# Varying a helical minibinder against an archaeal beta-helix protein

The binder covers a surface of strands and loops, where aromatic side chains lie among charged and polar ones. This surface belongs to a right-handed beta helix domain-containing protein from a Candidatus Woesearchaeota archaeon; the sequence shown may be a single domain. All structures and effects described here are computed, not measured.

Target: MFENNNINANKSCINMNSSFWNTFKNNKLQNAFFCILLKGSVLDKIYATNTTNCYYGALIHESEGVLVDRAIFRDGVFGILLTNSTLVQITEATINNNDKNGVAFELRSFNNSLSDSSITNNQGHGVKLNFFTHHNTISNNEITNNGGYGIYMDFYATSNTIQNNDLSGNTQGTYYEGDFCTGNTFTGNTP

Starting binder: MSEEVRKLIKKVADKALEYAKNGKTKEHKKLYDEAEEHPDIKDNLKDFYQELTEKLVDWFSKHN

Computed backbone of the complex, before any changes:
């Protein structure tokens, strides 16, 4: 259990390699290139943790079963990025004021979920699904007032479910589906 | 993808890593943005993102 820490670092605040079933709770992380870097994490849990002014709020790489609950990722460049990760659940998060994308699923990330979260005022896309990402679920979120699209999909983003999200106020539009993006389902989203 | 483009992607990712590990985040972002629009790299973005991600993760996972 890693809880109630205030970390101001320049490289990484929380940096875990092959971590197994660890819990990080109520941490305040700031001013690093990675506020959170997880490589090969299995069943780790991040609760009520805030990142500020990090290049990446979090990068979750080659990980599975990670839970991110009530986290805040703000004032960075990228909010949270998943690469080659599965069964990651992001819920009740606040992801705002980042210079690029809020949330991204990339490089074969699959069976992940993003729900009940607020992704707002990011200068890039709200949520990006890219490069063979599939079977991810994005549901019941406020994805609004971002500088790009609400949902941006390209390069074989397939069979993802986009359901019951508020996608209003995104400068480039509600959503974009690019090259070879097939089987994606959009239901109950506004507009 | 040609061998020349593969070498270019590796060189750009190496430079981006150098910027990141030395705290030059504005230079890292500028190079990243330029790479995304480079004629040879933009047709091979998957390889660029994969190369960069692996370099960043490899270095930063060993340094705190």
């Amino acid at each position: 259990m890693f809880e109630n820490n205030n970390i101001n670092a320049n490289k990484s605040c929380i940096n875990m390699n092959s971590s197994f079933w660890n819990t990080f709770k109520n941490n305040k992380l700031q001013n690093a290139f990675f506020c959170i870097l997880l490589k090969g994490s299995v069943l780790d849990k991040i609760y009520a943790t805030n990142t500020t002014n990090c290049y990446y709020g979090a990068l979750i790489h080659e990980s599975e079963g990670v839970l991110v609950d009530r986290a805040i990722f703000r004032d960075g460049v990228f909010g949270i990025l998943l690469t080659n990760s599965t069964l990651v659940q992001i819920t009740e998060a606040t992801i705002n004021n980042n210079d690029k994308n809020g949330v991204a699923f990339e490089l074969r990330s699959f069976n992940n979920s993003l729900s009940d979260s607020s992704i707002t005022n990011n200068q890039g896309h709200g949520v990006k699904l890219n490069f063979f990402t599939h079977h991810n679920t994005i549901s019941n979120n406020e994805i609004t007032n971002n500088g790009g699209y609400g949902i941006y999909m390209d390069f074989y983003a397939t069979s993802n479910t986009i359901q019951n999200n508020d996608l209003s106020g995104n400068t480039q539009g509600t959503y974009y589906e690019g090259d070879f993006c097939t089987g994606n389902t959009f239901t109950g989203n506004t507009p | 993808m040609s061998e020349e483009v593969r070498k270019l992607i590796k060189k750009v990712a190496d430079k981006a890593l150098e910027y990141a590990k030395n705290g030059k985040t504005k230079e890292h972002k500028k190079l990243y943005d330029e790479a995304e629009e480079h004629p040879d790299i933009k047709d091979n973005l998957k390889d660029f993102y994969q190369e960069l991600t692996e370099k960043l993760v490899d270095w930063f996972s060993k340094h705190n």

The 64-residue binder meets the target mainly through helices 2 and 4. Each variant alters the current lead, the best design so far, which is initially the starting binder.

## F60L, H63R and N64Q

Binder Phe60, in helix 4, rests against target Lys11, Phe33 and Phe34. Its backbone hydrogen-bonds to target Asn15, as does that of His63 in the terminal loop, while Asn64 only grazes the target. For this variant, predicted binding deteriorates sharply. No reliable pose emerges, and the simultaneous changes prevent assigning a cause.

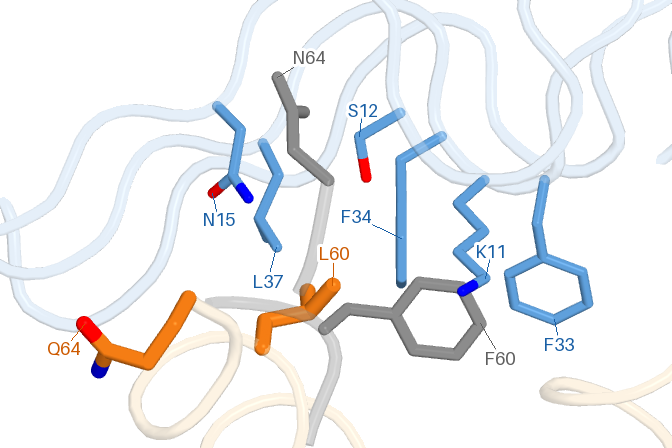
F60L and N64Q overlaid on the lead's pose near target Lys11, Asn15 and Phe34, with old side chains gray, new ones orange and target residues blue. The close-ups each come from a single predicted structure, whose polar contacts are dashed; only those that persist from model to model count as bonds in the text.

## K46R, V57P and F60L

Along helix 4, Lys46 contacts target Phe131 and Phe132, Val57 contacts target Lys39 and His61, and Phe60 meets the Phe33–Phe34 pair. When these changes are introduced, the modelled complex is far weaker and its geometry uncertain. Proline lacks the amide hydrogen a helix needs, making V57P one plausible contributor.

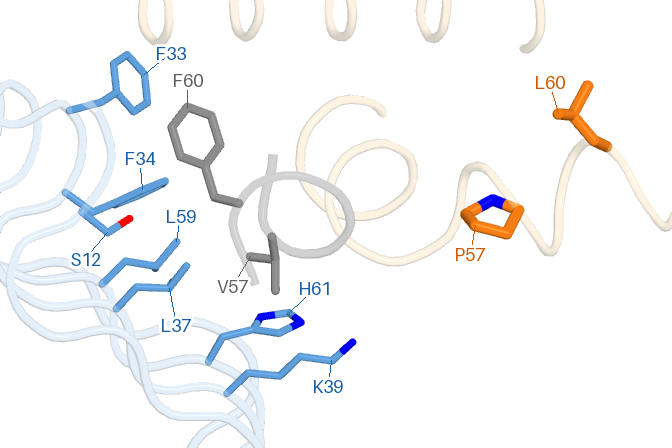
F60L and V57P overlaid on the lead's pose near target Phe33, Phe34, Lys39 and His61.

## A20L, D33S and K46V

Ala20, in helix 1, touches target Phe33; Asp33, in helix 2, forms a salt bridge with target Lys100; and Lys46 lies against target Phe131 and Phe132. In a word, the prediction is worse, and greatly so. The binder cannot be placed reliably. Serine removes the bridging charge, though any of the changes could matter.

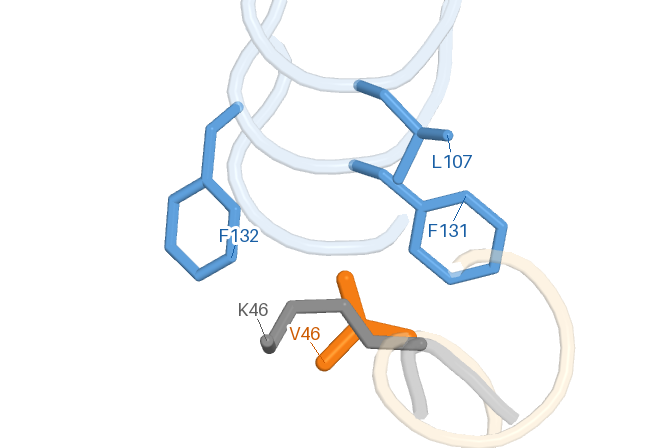
K46V beside target Leu107, Phe131 and Phe132.

## F60M

Here only Phe60 changes, exchanging the ring that meets target Lys11, Phe33 and Phe34 for a flexible chain. This binder is predicted to bind much more weakly than the current lead, with no well-defined pose. Since methionine is also nonpolar, the site probably needs the size or flat shape of the ring.

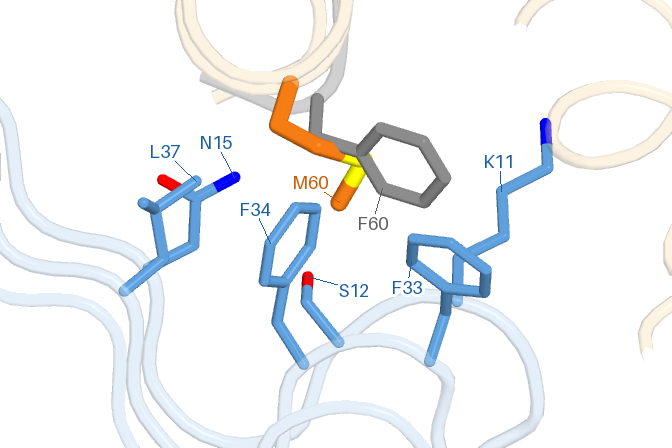
F60M among target Lys11, Phe33, Phe34 and Leu37.

## S61A

Binder Ser61, in helix 4, lightly brushes target Asn15, Asn17, Leu37 and Lys39. After S61A, binding is tentatively predicted to be reduced. Alanine keeps these light contacts except for Lys39, which gains a salt bridge with binder Asp58. The hydroxyl may suit these largely polar surroundings, but the contacts do not clearly explain the loss.

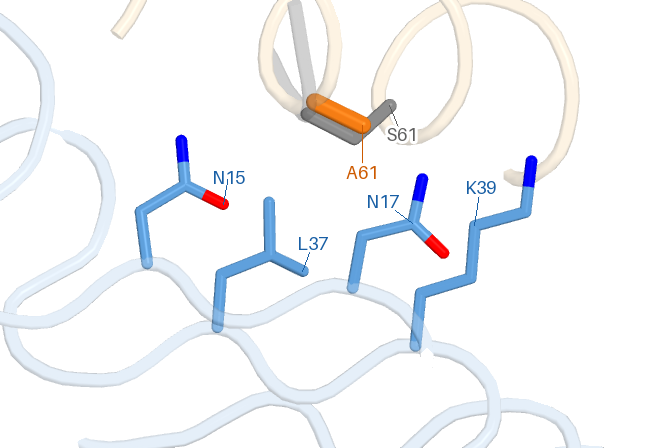
S61A near target Asn15, Asn17, Leu37 and Lys39.

## A20G, E54Q and S61L

Ala20 touches target Phe33, Glu54 in helix 4 sits near the like charge of target Glu62, and Ser61 makes only glancing contact. For this variant, computed binding falls steeply, and no dependable pose remains. Any relief of charge repulsion may be outweighed by glycine loosening a helix or leucine crowding the interface.

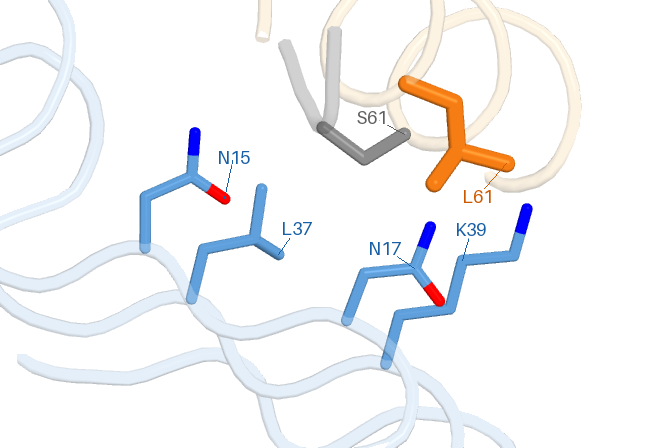
S61L overlaid on the lead's pose near target Asn15, Asn17, Leu37 and Lys39.

## A20V, K21Y and Y49F

In helix 1, Ala20 meets target Phe33 and Lys21 skims target Lys11; in helix 4, Tyr49 leans on target Phe131. With these changes, the predicted complex is much weaker and has no settled arrangement. Y49F removes only a hydroxyl, whereas both helix 1 changes add bulk, but their effects cannot be separated.

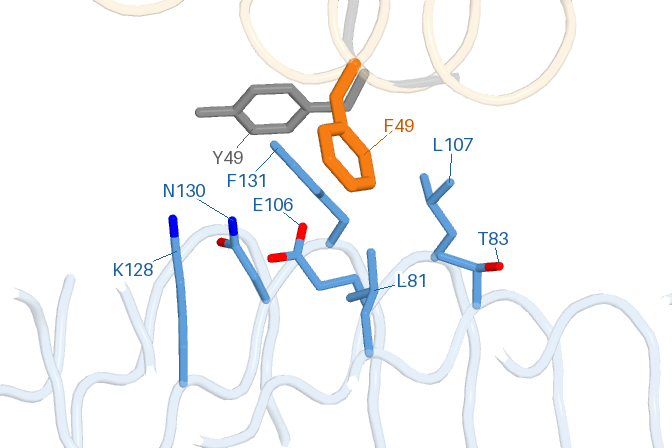
Y49F near target Glu106, Lys128, Asn130 and Phe131.

## Y49Q

This change replaces the Tyr49 ring, which contacts target Phe131, with a polar amide. The predicted effect is best summed up as neutral, and the lead is kept. Gln49 still rests on Phe131, suggesting that this contact does not require an aromatic side chain.

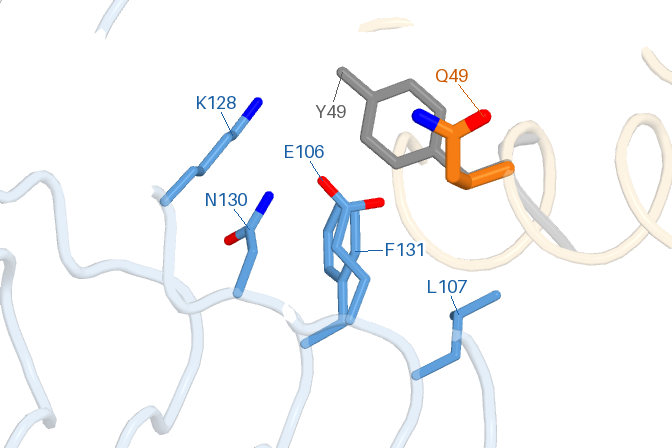
Y49Q near target Glu106, Leu107 and Phe131.

## L45V, L56A and F60K

In helix 4, Leu45 grazes target Phe131, while Leu56 and Phe60 both press against target Phe33. This variant is expected to bind far more weakly than the current lead, and its placement is unresolved. Shrinking Leu56 and putting a positive charge near target Lys11 could both disrupt this largely nonpolar patch.

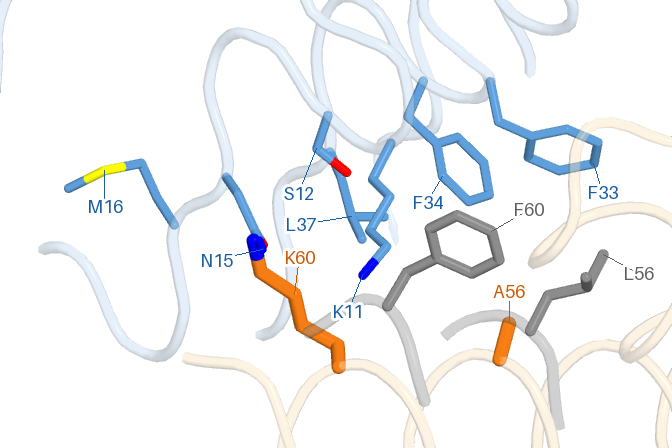
F60K and L56A overlaid on the lead's pose near target Lys11, Phe33 and Phe34.

## A20Y, K21E and L56I

Binder Ala20 and Leu56 share target Phe33 as a partner, and Lys21 lies just within reach of target Lys11. Binding after these changes is, by prediction, greatly reduced. Without a credible pose, crowding of Phe33 by the much larger tyrosine remains only a conjecture.

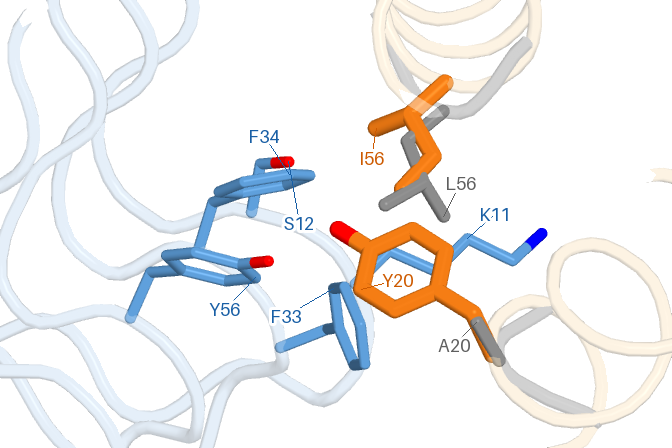
A20Y and L56I overlaid on the lead's pose near target Phe33, Phe34 and Tyr56.

## A20V, Y32L and N64H

Ala20 contacts target Phe33, Tyr32 in helix 2 lies against target Phe78 and Lys100, and Asn64 is peripheral. For this variant, modelled binding deteriorates severely, leaving no trustworthy pose. Leucine may cover Phe78 less well than tyrosine, although A20V also appeared in an earlier large loss.

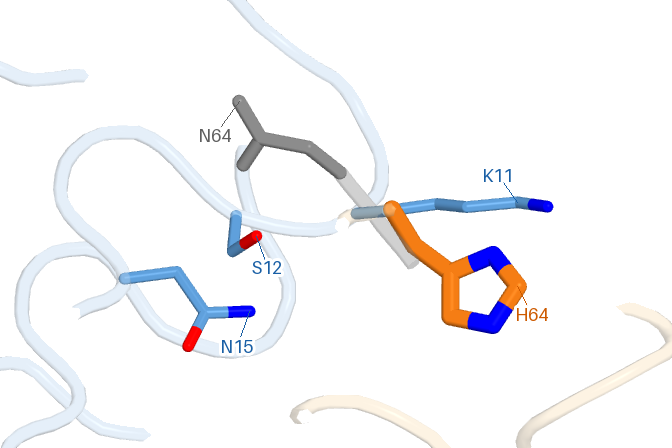
N64H near target Lys11, Ser12 and Asn15.

## A20Y, K46I and S61V

Ala20 adjoins target Phe33, Lys46 spans target Phe131 and Phe132, and Ser61 sits lightly by target Asn15. When all are replaced, the computed complex is far weaker, with no clear binding mode. Isoleucine and valine branch near the backbone and may fit helix 4 poorly, but tyrosine at position 20 is equally suspect.

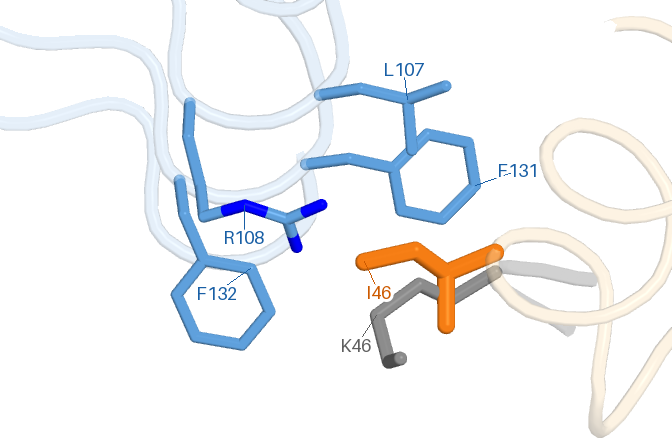
K46I near target Leu107, Arg108, Phe131 and Phe132.

## A20E, K29D and K46Y

Lys29, in helix 2, contacts target Tyr55, Val77, Asp99 and Lys100, while Ala20 and Lys46 rest on target phenylalanines. The predicted verdict is much worse, and the pose is indeterminate. Aspartate shortens the reach of position 29 and brings negative charge toward Asp99, one possible cause among several.

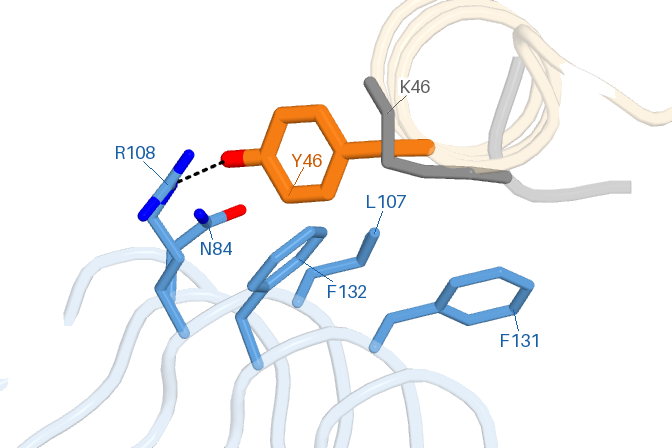
K46Y near target Leu107, Arg108, Phe131 and Phe132.

## K46R, Y49F and F60H

Lys46 and Tyr49 both meet target Phe131, and Phe60 meets target Phe33 and Phe34. This binder is predicted to bind far less strongly than the current lead and finds no convincing pose. Histidine's smaller, polar ring may substitute poorly for Phe60, though it is not tested alone.

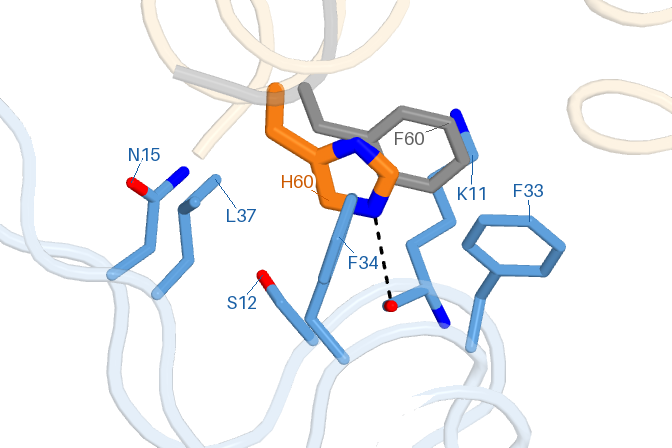
F60H among target Lys11, Asn15, Phe33 and Phe34.

## K46M

Only Lys46 changes here, giving up its charge beside target Phe131 and Phe132. After K46M, binding is tentatively predicted to improve, and this variant becomes the current lead. Met46 retains both phenylalanine contacts and adds target Leu107. A long, unbranched, uncharged chain probably suits this nonpolar cluster better than lysine does. Earlier replacements here all came with other changes, so they cannot be ranked on their own.

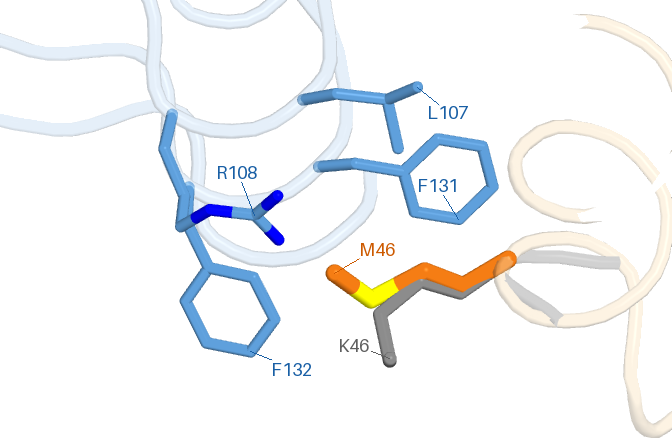
K46M beside target Leu107, Phe131 and Phe132.

## D14S

Binder Asp14, in helix 1, has no lasting contact with the target. For the D14S variant, predicted binding persists essentially unchanged, so the change is not carried forward. Ser14 also stays clear of the target. Elsewhere, binder Thr53 picks up contact with target Thr83 and binder Asn64 hydrogen-bonds to target Asn15, without evident benefit.

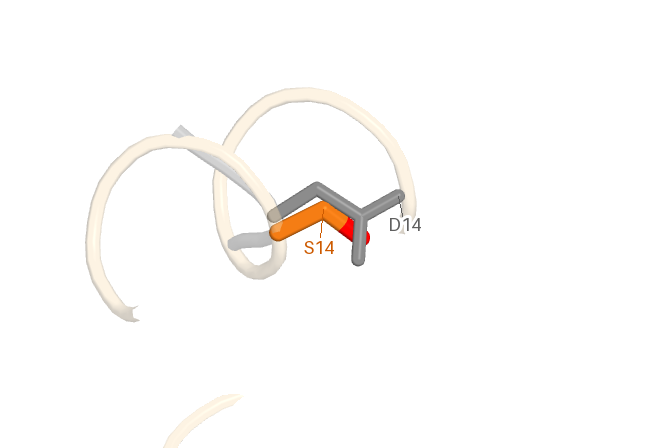
D14S, with no target residue close enough to be drawn.

## F60S

This change puts a small polar group where Phe60 meets target Lys11, Phe33 and Phe34. When it is introduced, the predicted complex is much weaker than the current lead's. Ser60 keeps the backbone bond to target Asn15, touches Phe34, and adds hydrogen bonds to target Ser12 and Asn15; binder Trp59 now reaches target Phe33. These gains apparently cannot replace the ring's broad packing, in agreement with F60M.

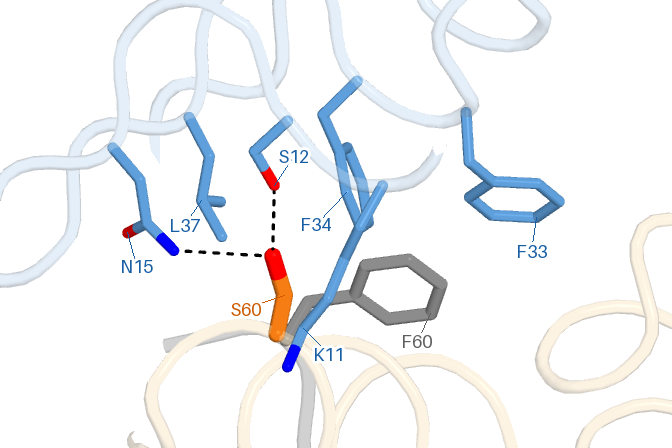
F60S near target Ser12, Asn15, Phe33 and Phe34.

## L8E, D43E and Q50E

Leu8 in helix 1 and Asp43 in helix 3 make no persistent target contact, while Gln50 in helix 4 only brushes target Leu107 and Arg108 in the current lead. In a word, the prediction is better, and all three changes are carried forward. Glu50 forms a salt bridge with target Arg108, and binder Tyr49 gains contact with target Glu106; Glu8 and Glu43 remain off the interface. The new charge pair is the likeliest explanation, although no variant isolates it.

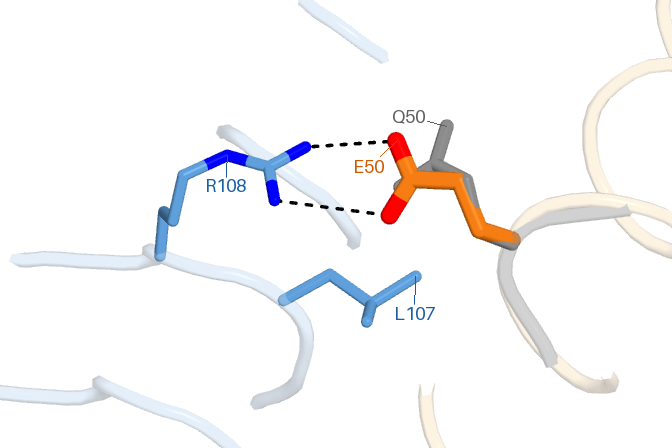
Q50E beside target Leu107 and Arg108.

## The resulting design

The best design combines K46M with L8E, D43E and Q50E. It is predicted to bind far better than the starting binder, with a confidently modelled interface.

Final binder: MSEEVRKEIKKVADKALEYAKNGKTKEHKKLYDEAEEHPDIKENLMDFYEELTEKLVDWFSKHN

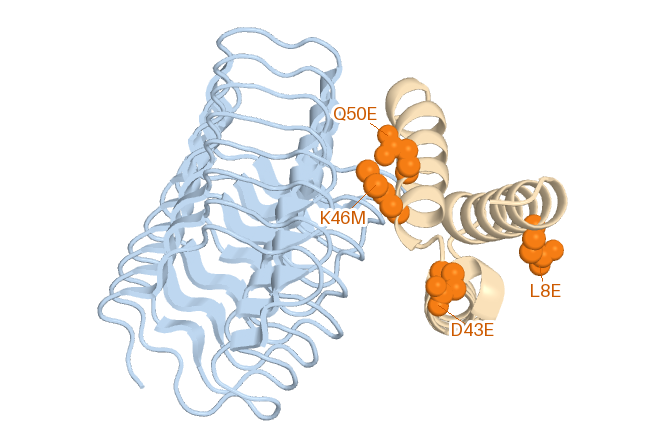
The whole final complex, with the target pale blue, the binder pale orange and side chains that differ from the start shown as orange spheres.

## What this target wants from a binder

The predictions favor covering the target's exposed phenylalanines with well-fitted nonpolar side chains. At target Phe33 and Phe34, they favor binder Phe60, flanked by Leu56; neither methionine nor serine replaces the ring. At target Leu107, Phe131 and Phe132, they favor a flexible, uncharged Met46. Nearby position 49 accepts tyrosine or glutamine.

Around these patches, the favored design pairs acids with the target's basic residues: binder Glu50 with Arg108, and binder Asp33 and Glu36 with Lys100. It also retains binder Lys29 against target Tyr55, Tyr32 against target Phe78, and Val57 against target Lys39 and His61, although none of these is tested alone.

The predictions argue against replacing Phe60 and prefer serine to alanine at position 61. Keeping Ala20 small and helix 4 free of proline is prudent, but that advice rests only on variants with several changes. Finally, the models give no reason to trade close packing for extra hydrogen bonds.